# Nanobody substitutions at a helical surface of a pyrin domain protein

The site on this pyrin domain-containing protein from Cyprinodon variegatus posed a mixed chemical problem. Acidic side chains, which are costly to remove from water, lay beside aromatic and aliphatic ones, which favor burial, and a binder had to accommodate both.

Target sequence: MYSEENLSDFMDELTDDEFRRFKWHLKKETWNNIPPIKQAQLDKCDRLDTVDLMVQKYQLSGAATVMGIILEKQSRNDLINQTVSNLSPTRPI

Starting nanobody (VHH): QVQLVESGGGLVQPGRSLRLSCAASGYTFIIWLMAWYRQAPGKQRELVASIGRRGKTNYADSVKGRFTISRDNGKNTVYLQMNSLKPEDTAVYYCNVQFLDYWGQGTQVTVSS

The two are predicted to dock like this:
């Protein structure tokens, strides 16, 4: 379903700050009993390098799964910030 | 949690147009790369179109030039404009957040004379 180009397109959607946060999550992610990519490798990586490294480590399908896991974690971090400031009682109908 | 609600489906004659909507509720960051899929009876679900947060689009060859995906980030809504509809476009259309297993309930599109 997903190709390396799809993974690259996603990485291009990240701002520089979001990409730095992505790498921060990636160095902590253990998936399928595979230990995380080490920070020393990630510090050298731009967006395309990061896709290549993820595919090498997790295979294409695993890299796509790990991207989803990290995307959800980044969204949850924004949830925590938004929940504190956005405790609105309703959503508009 | 992200909720996705498709709408805009219906029964139309060949050559006519429909506009599908997918309203996302929850967190806007999770809808960074959105897609429309379709599933005809007895077929596997197939990608129709995708759109990134900054508007980069991809289309299946079978719909290029006829369908246009777009988004309104202010409304957390993704659209599929379907022009020049053909009977082979008949399917349930689903929206999805790519890389995540969040799917809507689907909206039926039937193209028949």
């Amino acid at each position: 379903m997903y190709s390396e180009e799809n993974l690259s397109d996603f990485m291009d959607e990240l701002t520089d700050d979001e990409f730095r946060r992505f790498k921060w999550h990636l160095k902590k992610e253990t998936w399928n009993n595979i230990p995380p990519i080490k920070q020393a490798q990630l510090d050298k990586c731009d967006r395309l390098d990061t896709v290549d490294l993820m595919v090498q480590k997790y295979q294409l399908s695993g890299a796509a799964t790990v991207m989803g896991i990290i995307l959800e974690k980044q969204s949850r971090n924004d949830l925590i910030n938004q929940t504190v400031s956005n405790l609105s009682p309703t959503r508009p109908i | 949690q992200v909720q996705l609600v498709e709408s805009g489906g219906g029964l139309v004659q060949p050559g006519r147009s429909l506009r599908l909507s997918c309203a996302a509720s929850g967190y806007t960051f999770i809808i960074w790369l959105m897609a429309w899929y379709r599933q005809a009876p007895g077929k596997q679900r197939e990608l129709v179109a995708s759109i990134g947060r900054r508007g980069k689009t991809n289309y299946a060859d079978s719909v290029k030039g006829r369908f246009t995906i777009s988004r309104d980030n202010g409304k957390n809504t993704v659209y599929l404009q379907m022009n020049s509809l053909k009977p082979e476009d008949t399917a349930v259309y689903y929206c999805n957040v790519q890389f995540l297993d969040y799917w809507g309930q689907g909206t039926q599109v039937t193209v028949s004379s």

All structures and binding effects described here were computed, not measured. Residues are numbered sequentially along each chain, not by an antibody convention. Each variant was made from the template, meaning the best design up to that point.

## 1. Tyr27Phe + Tyr102Ser

Binder Tyr27 in CDR1 rested against target Leu79, and Tyr102 in CDR3 hydrogen-bonded to target Glu72. Introduced together, the substitutions were a predicted setback for binding. No reliable complex emerged, leaving the cause uncertain, although serine may have been too short to reach Glu72.

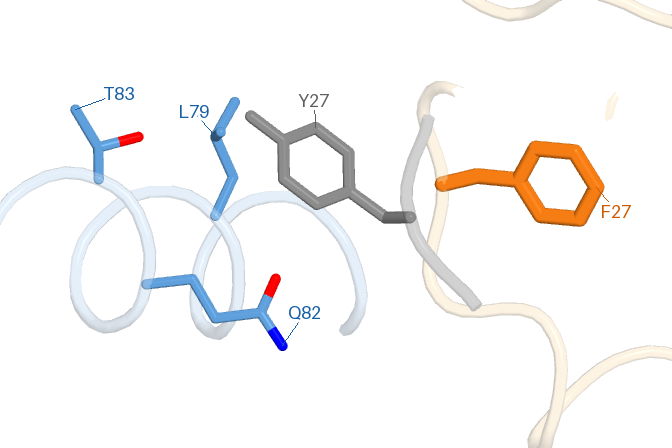
Tyr27Phe overlaid on the template pose near target Leu79, Gln82 and Thr83, with the old side chain gray, the new one orange and target residues blue. Dashes in these pictures mark polar contacts in a single prediction; the description keeps to bonds found in a majority of the models.

## 2. Asn58Lys + Asn96Lys

Binder Asn58 in CDR2 only grazed target Asp9, as Asn96 in CDR3 did target Tyr2. The substitutions boosted predicted affinity, and the variant became the template. Lys58 formed salt bridges with target Glu5 and Asp9, and Lys96 hydrogen-bonded to Tyr2, although binder Arg54 lost its backbone hydrogen bond to target Glu13. Added reach and positive charge probably helped, but neither lysine could be credited alone.

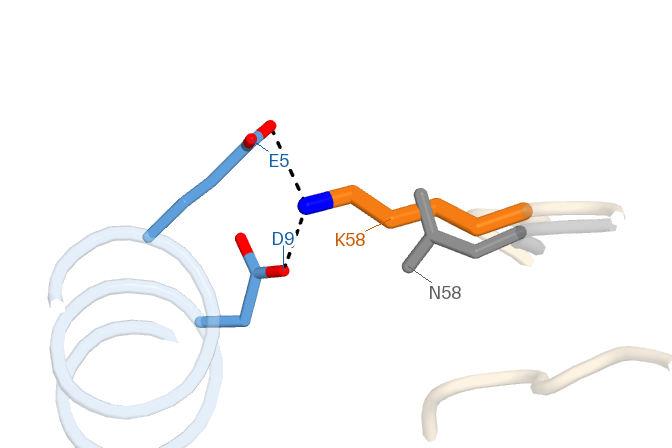
Asn58Lys beside target Glu5 and Asp9.

## 3. Tyr27Leu + Leu33Thr

In CDR1, Tyr27 now only brushed target Leu79, while Leu33 lay against target Asp9, Phe10 and Glu13. This variant was predicted to be a far weaker binder than the template. It could not be placed confidently; small, polar threonine may have covered Phe10 poorly.

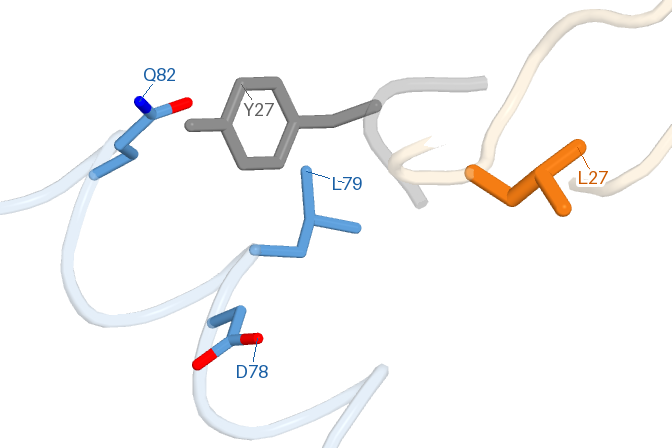
Tyr27Leu overlaid on the template pose near target Asp78, Leu79 and Gln82.

## 4. Phe99Met + Leu100Phe

In CDR3, Phe99 nestled among target Tyr2, Asn6, Leu7, Phe10, Ala64 and Met67, its backbone hydrogen-bonded to Tyr2. Neighboring Leu100 contacted target Gly68 and Leu71. In this binder, the pair was a computed setback.

Met99 kept its predecessor's partners except Asn6, but Phe100 merely skimmed Tyr2 and Gly68, and binder Tyr102 lost its bond to target Glu72. Poorer CDR3 fit apparently outweighed gains elsewhere, including a salt bridge from binder Lys56 to target Asp12.

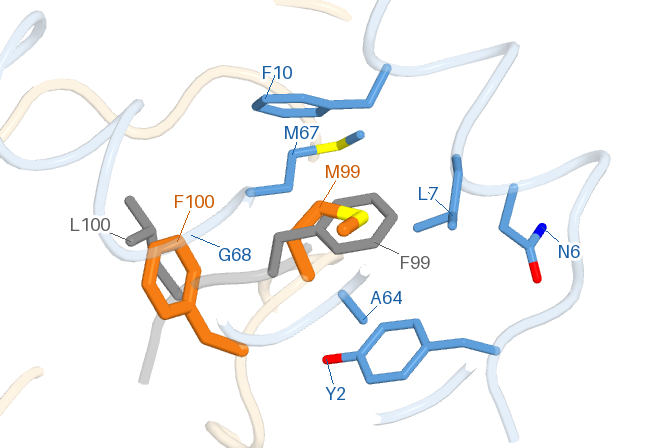
Phe99Met + Leu100Phe among target Tyr2, Asn6, Leu7, Phe10, Ala64, Met67 and Gly68.

## 5. Lys58Asn + Leu100Pro

Binder Lys58 paired with target Glu5 and Asp9, and Leu100 covered target Gly68 and Leu71. The substitutions severely compromised predicted affinity, and no dependable arrangement was found. Asparagine cannot form salt bridges, and proline may also have distorted CDR3.

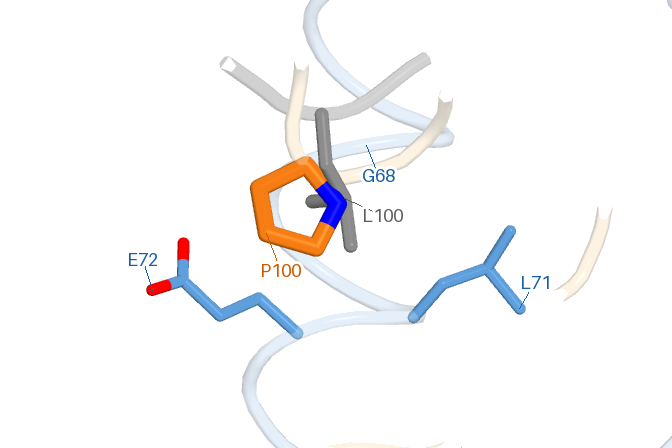
Leu100Pro near target Gly68, Leu71 and Glu72.

## 6. Gly52His + Lys58Asn

In CDR2, Gly52 scarcely met target Glu13, while Lys58 held its salt bridges. The variant was modelled as a weaker binder. His52 pressed against target Phe10 and Glu13, Asn58 made no lasting contact, and the nanobody shifted. Binder Arg53 and Arg54 lost hydrogen bonds to target Glu13 and Asp12, respectively. Crowding, lost charge or both could have been responsible.

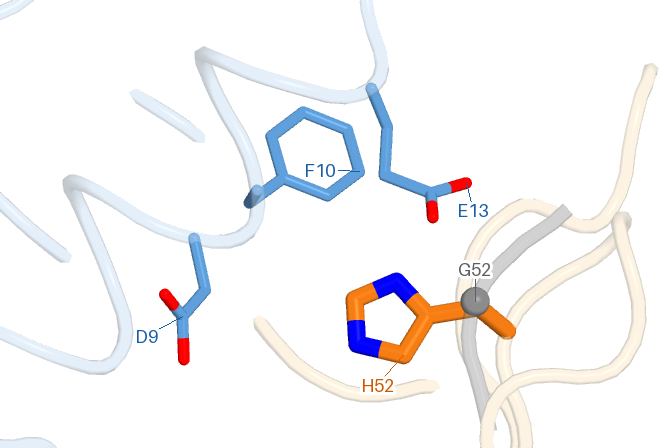
Gly52His near target Asp9, Phe10 and Glu13.

## 7. Phe99Val

Binder Phe99 occupied the largely hydrophobic pocket around target Leu7, Phe10 and Met67. Introduced alone, valine was a setback for predicted binding. It reached only Phe10 and Met67 and lacked the backbone bond to target Tyr2, while binder Lys56 lost its salt bridge to target Asp9. The short, branched side chain probably underfilled the pocket.

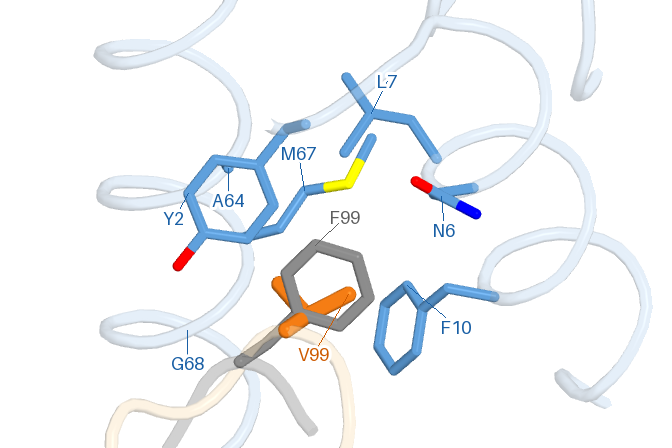
Phe99Val among target Tyr2, Leu7, Phe10 and Met67.

## 8. Tyr27Leu + Trp32Tyr

In CDR1, Tyr27 grazed target Leu79, and Trp32 spanned target Leu14, Glu18 and Leu71. The substitutions compromised computed affinity. Leu27 remained peripheral, while Tyr32 kept Leu71 and hydrogen-bonded to target Ser75 but left Leu14 and Glu18. The new bond may not have repaid the loss of the broad indole ring.

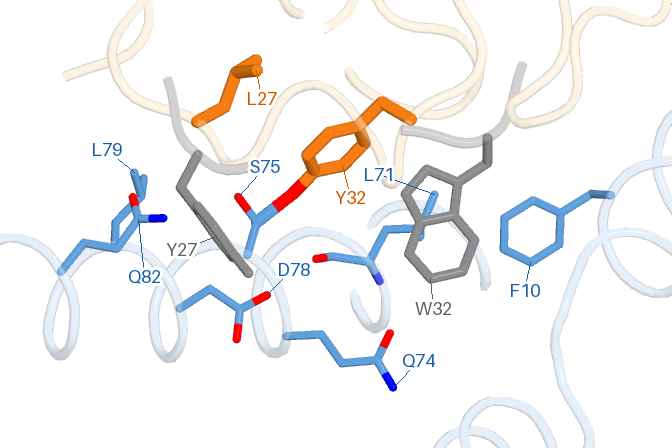
Tyr27Leu + Trp32Tyr near target Phe10, Leu71, Ser75 and Leu79.

## 9. Leu33Lys + Lys56Tyr

Binder Leu33 contacted target Asp9, Phe10 and Glu13, and Lys56 in CDR2 formed a salt bridge with Asp9. The variant was predicted to bind far more weakly than the template. No trustworthy complex was available to explain this, though burying a charge against Phe10 and removing an existing ion pair were both plausible costs.

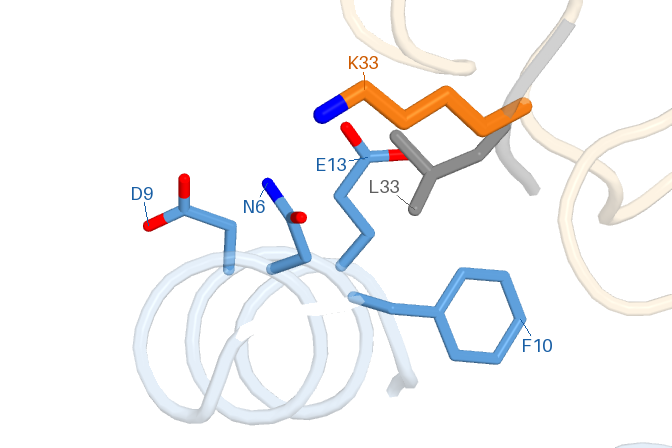
Leu33Lys near target Asn6, Asp9, Phe10 and Glu13.

## 10. Thr28Asn

Thr28 in CDR1 made only glancing contact with target Ser75. In this binder, asparagine was a neutral change for predicted binding and was not retained. It met Ser75 just as lightly, suggesting a tolerant edge position, although the salt bridge between binder Lys56 and target Asp9 disappeared.

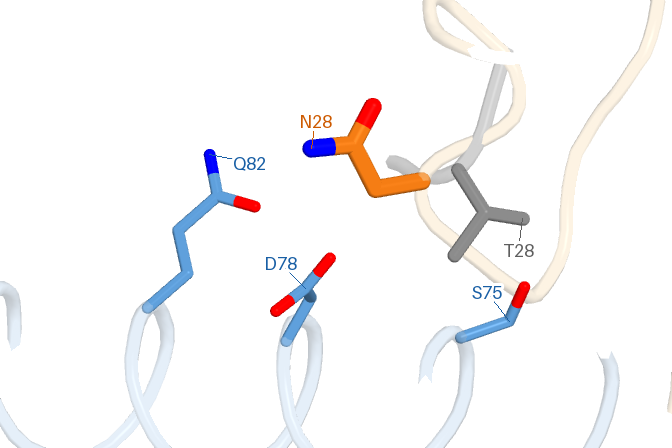
Thr28Asn near target Ser75, Asp78 and Gln82.

## 11. Leu100Tyr

Binder Leu100 sat over target Gly68 and Leu71. The substitution compromised expected affinity. Tyr100 leaned on target Glu72 instead, binder Tyr102 lost its hydrogen bond to that residue, and binder Phe99 parted from target Asn6. Despite new CDR1 contacts, the aromatic ring seemed to suit this helical surface less well than leucine.

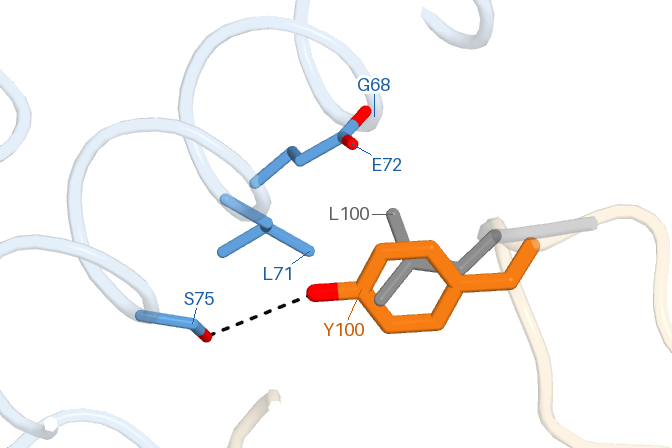
Leu100Tyr near target Gly68, Leu71, Glu72 and Ser75.

## 12. Lys58Arg

Binder Lys58 bridged the carboxylates of target Glu5 and Asp9. The arginine variant was a stronger predicted binder and became the template. Arg58 preserved the salt bridges and also packed against those residues, while binder Arg54 regained its backbone bond to target Glu13. The flat guanidinium group probably added contact surface without sacrificing charge.

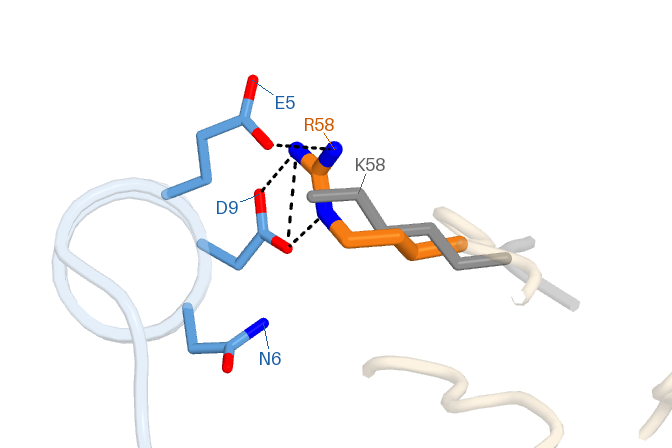
Lys58Arg beside target Glu5, Asn6 and Asp9.

## 13. Phe29Trp + Phe99Tyr

Phe29 in CDR1 had no persistent target contact, whereas binder Phe99 filled the hydrophobic pocket. Together, the substitutions were a modelled setback for binding. The nanobody moved, with Trp29 meeting target Phe10, Gly68 and Leu71, and Tyr99 retaining only Phe10. Binder Lys96 and Gln98 both left target Tyr2. The pocket may have disfavored a hydroxyl group, or tryptophan may have competed for the adjoining surface.

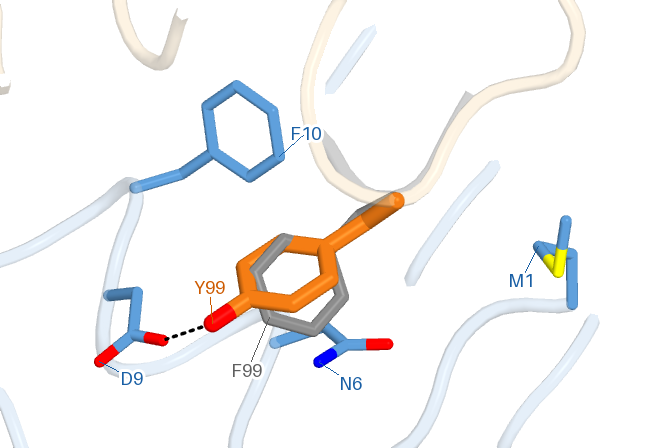
Phe99Tyr near target Met1, Asn6, Asp9 and Phe10, with the template overlaid on the new pose.

## 14. Leu33Ile + Phe99Pro

Binder Leu33 lay against target Asp9, Phe10 and Glu13, and the Phe99 backbone bonded to target Tyr2. The substitutions reduced predicted affinity. In a shifted complex, Ile33 kept the same partners, but Pro99 lost the Tyr2 bond and much of the pocket, contacting target Phe10, Gly68 and Leu71. Proline, lacking both an aromatic ring and an amide hydrogen, was the likelier cause, though it was not tested alone.

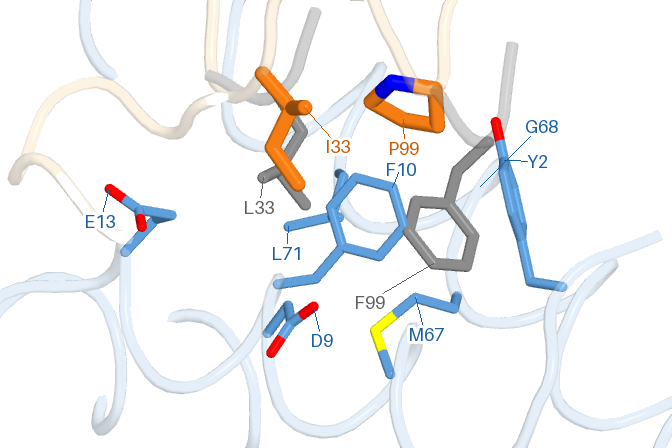
Leu33Ile + Phe99Pro near target Tyr2, Asp9, Phe10, Glu13, Gly68 and Leu71.

## 15. Tyr27Pro + Gly52Tyr

Binder Tyr27 and Gly52 lightly touched target Leu79 and Glu13, respectively. The variant was computed to be a much weaker binder. Pro27 settled against Leu79 and Tyr52 against target Asp9, Phe10 and Glu13, but the nanobody shifted, separating its Trp32 from target Leu71 and its Leu33 from Glu13. As with histidine, bulk at position 52 may have displaced the binder, and proline may have strained CDR1.

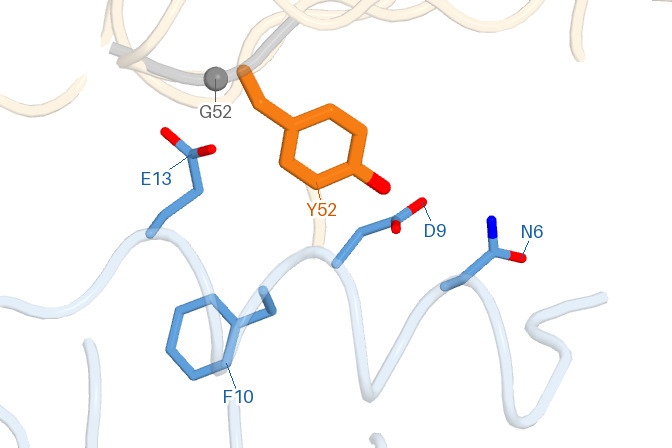
Gly52Tyr near target Asn6, Asp9, Phe10 and Glu13.

## 16. Arg53Tyr

Arg53 in CDR2 formed a salt bridge with target Glu18 and hydrogen-bonded to the backbone of target Glu13, while its own backbone also bonded to Glu13. Introduced here, tyrosine was a predicted setback. Of these interactions, only the bond from the binder backbone survived. The rigid ring apparently supplied no substitute for the lost polar contacts.

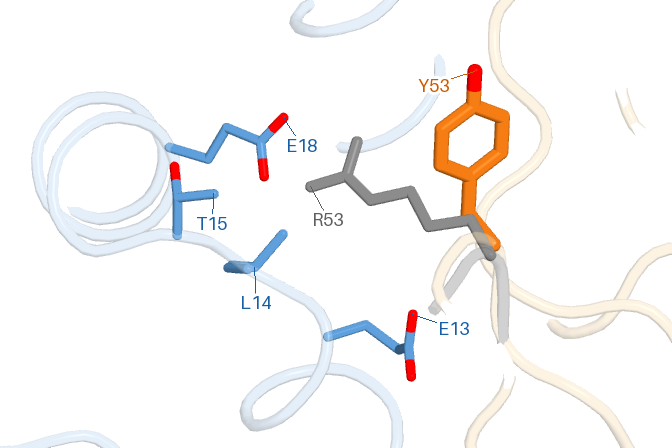
Arg53Tyr near target Glu13, Leu14, Thr15 and Glu18.

## 17. Arg53Ser + Asp101Asn

Binder Arg53 engaged target Glu13 and Glu18, while Asp101 in CDR3 had no stable target partner. The substitutions boosted predicted affinity and were kept. Ser53 gave up the salt bridge but retained its backbone bond to Glu13 and made a side-chain hydrogen bond to it. The nanobody shifted, bringing its Trp32 against Glu13, although its Arg54 lost a bond to Glu13 and its Gln98 left target Tyr2.

Asn101 also lacked steady contact, but removing a negative charge may have eased repulsion from the acidic site. The two contributions could not be separated.

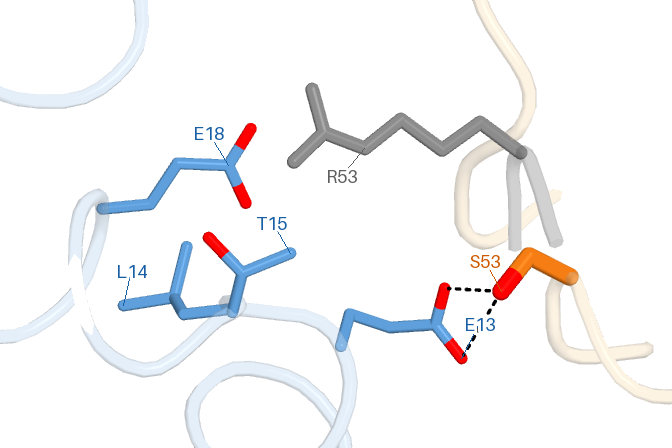
Arg53Ser near target Glu13, Leu14, Thr15 and Glu18.

## The resulting design

The best design carried Arg53Ser + Asn58Arg + Asn96Lys + Asp101Asn. It was predicted to bind far better than the starting nanobody, with moderate confidence in the modelled interface.

Final sequence: QVQLVESGGGLVQPGRSLRLSCAASGYTFIIWLMAWYRQAPGKQRELVASIGSRGKTRYADSVKGRFTISRDNGKNTVYLQMNSLKPEDTAVYYCKVQFLNYWGQGTQVTVSS

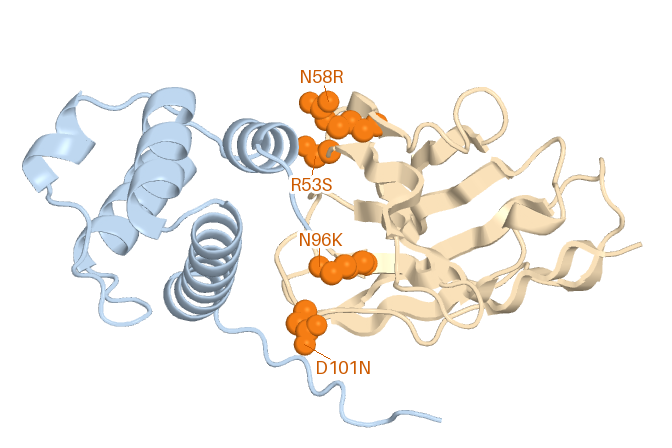
The whole final complex, with the target pale blue, the binder pale orange and side chains differing from the start as orange spheres.

## What this target wanted from a binder

The predictions favored a hydrophobic center, with binder Phe99 in the pocket around target Leu7, Phe10 and Met67, and binder Leu100 over target Gly68 and Leu71. Single substitutions supported both choices. Support for the binder's broad Trp32, aliphatic Leu33 and hydrogen-bonding Tyr102 was less direct, because they were changed only in pairs.

Along the acidic helix, the models preferred a cation at binder position 58, with arginine ahead of lysine, facing target Glu5 and Asp9. Binder Lys96, bonded to target Tyr2, and a small hydroxyl side chain at position 53 alongside a neutral residue at 101 were favored in combination only.

The predictions argued against shrinking Phe99 or placing aromatic rings at position 100. They also disfavored paired changes that put bulk at binder position 52, polar residues at 33 or proline in the contacting loops. New contacts generally did not compensate for disturbing the hydrophobic center.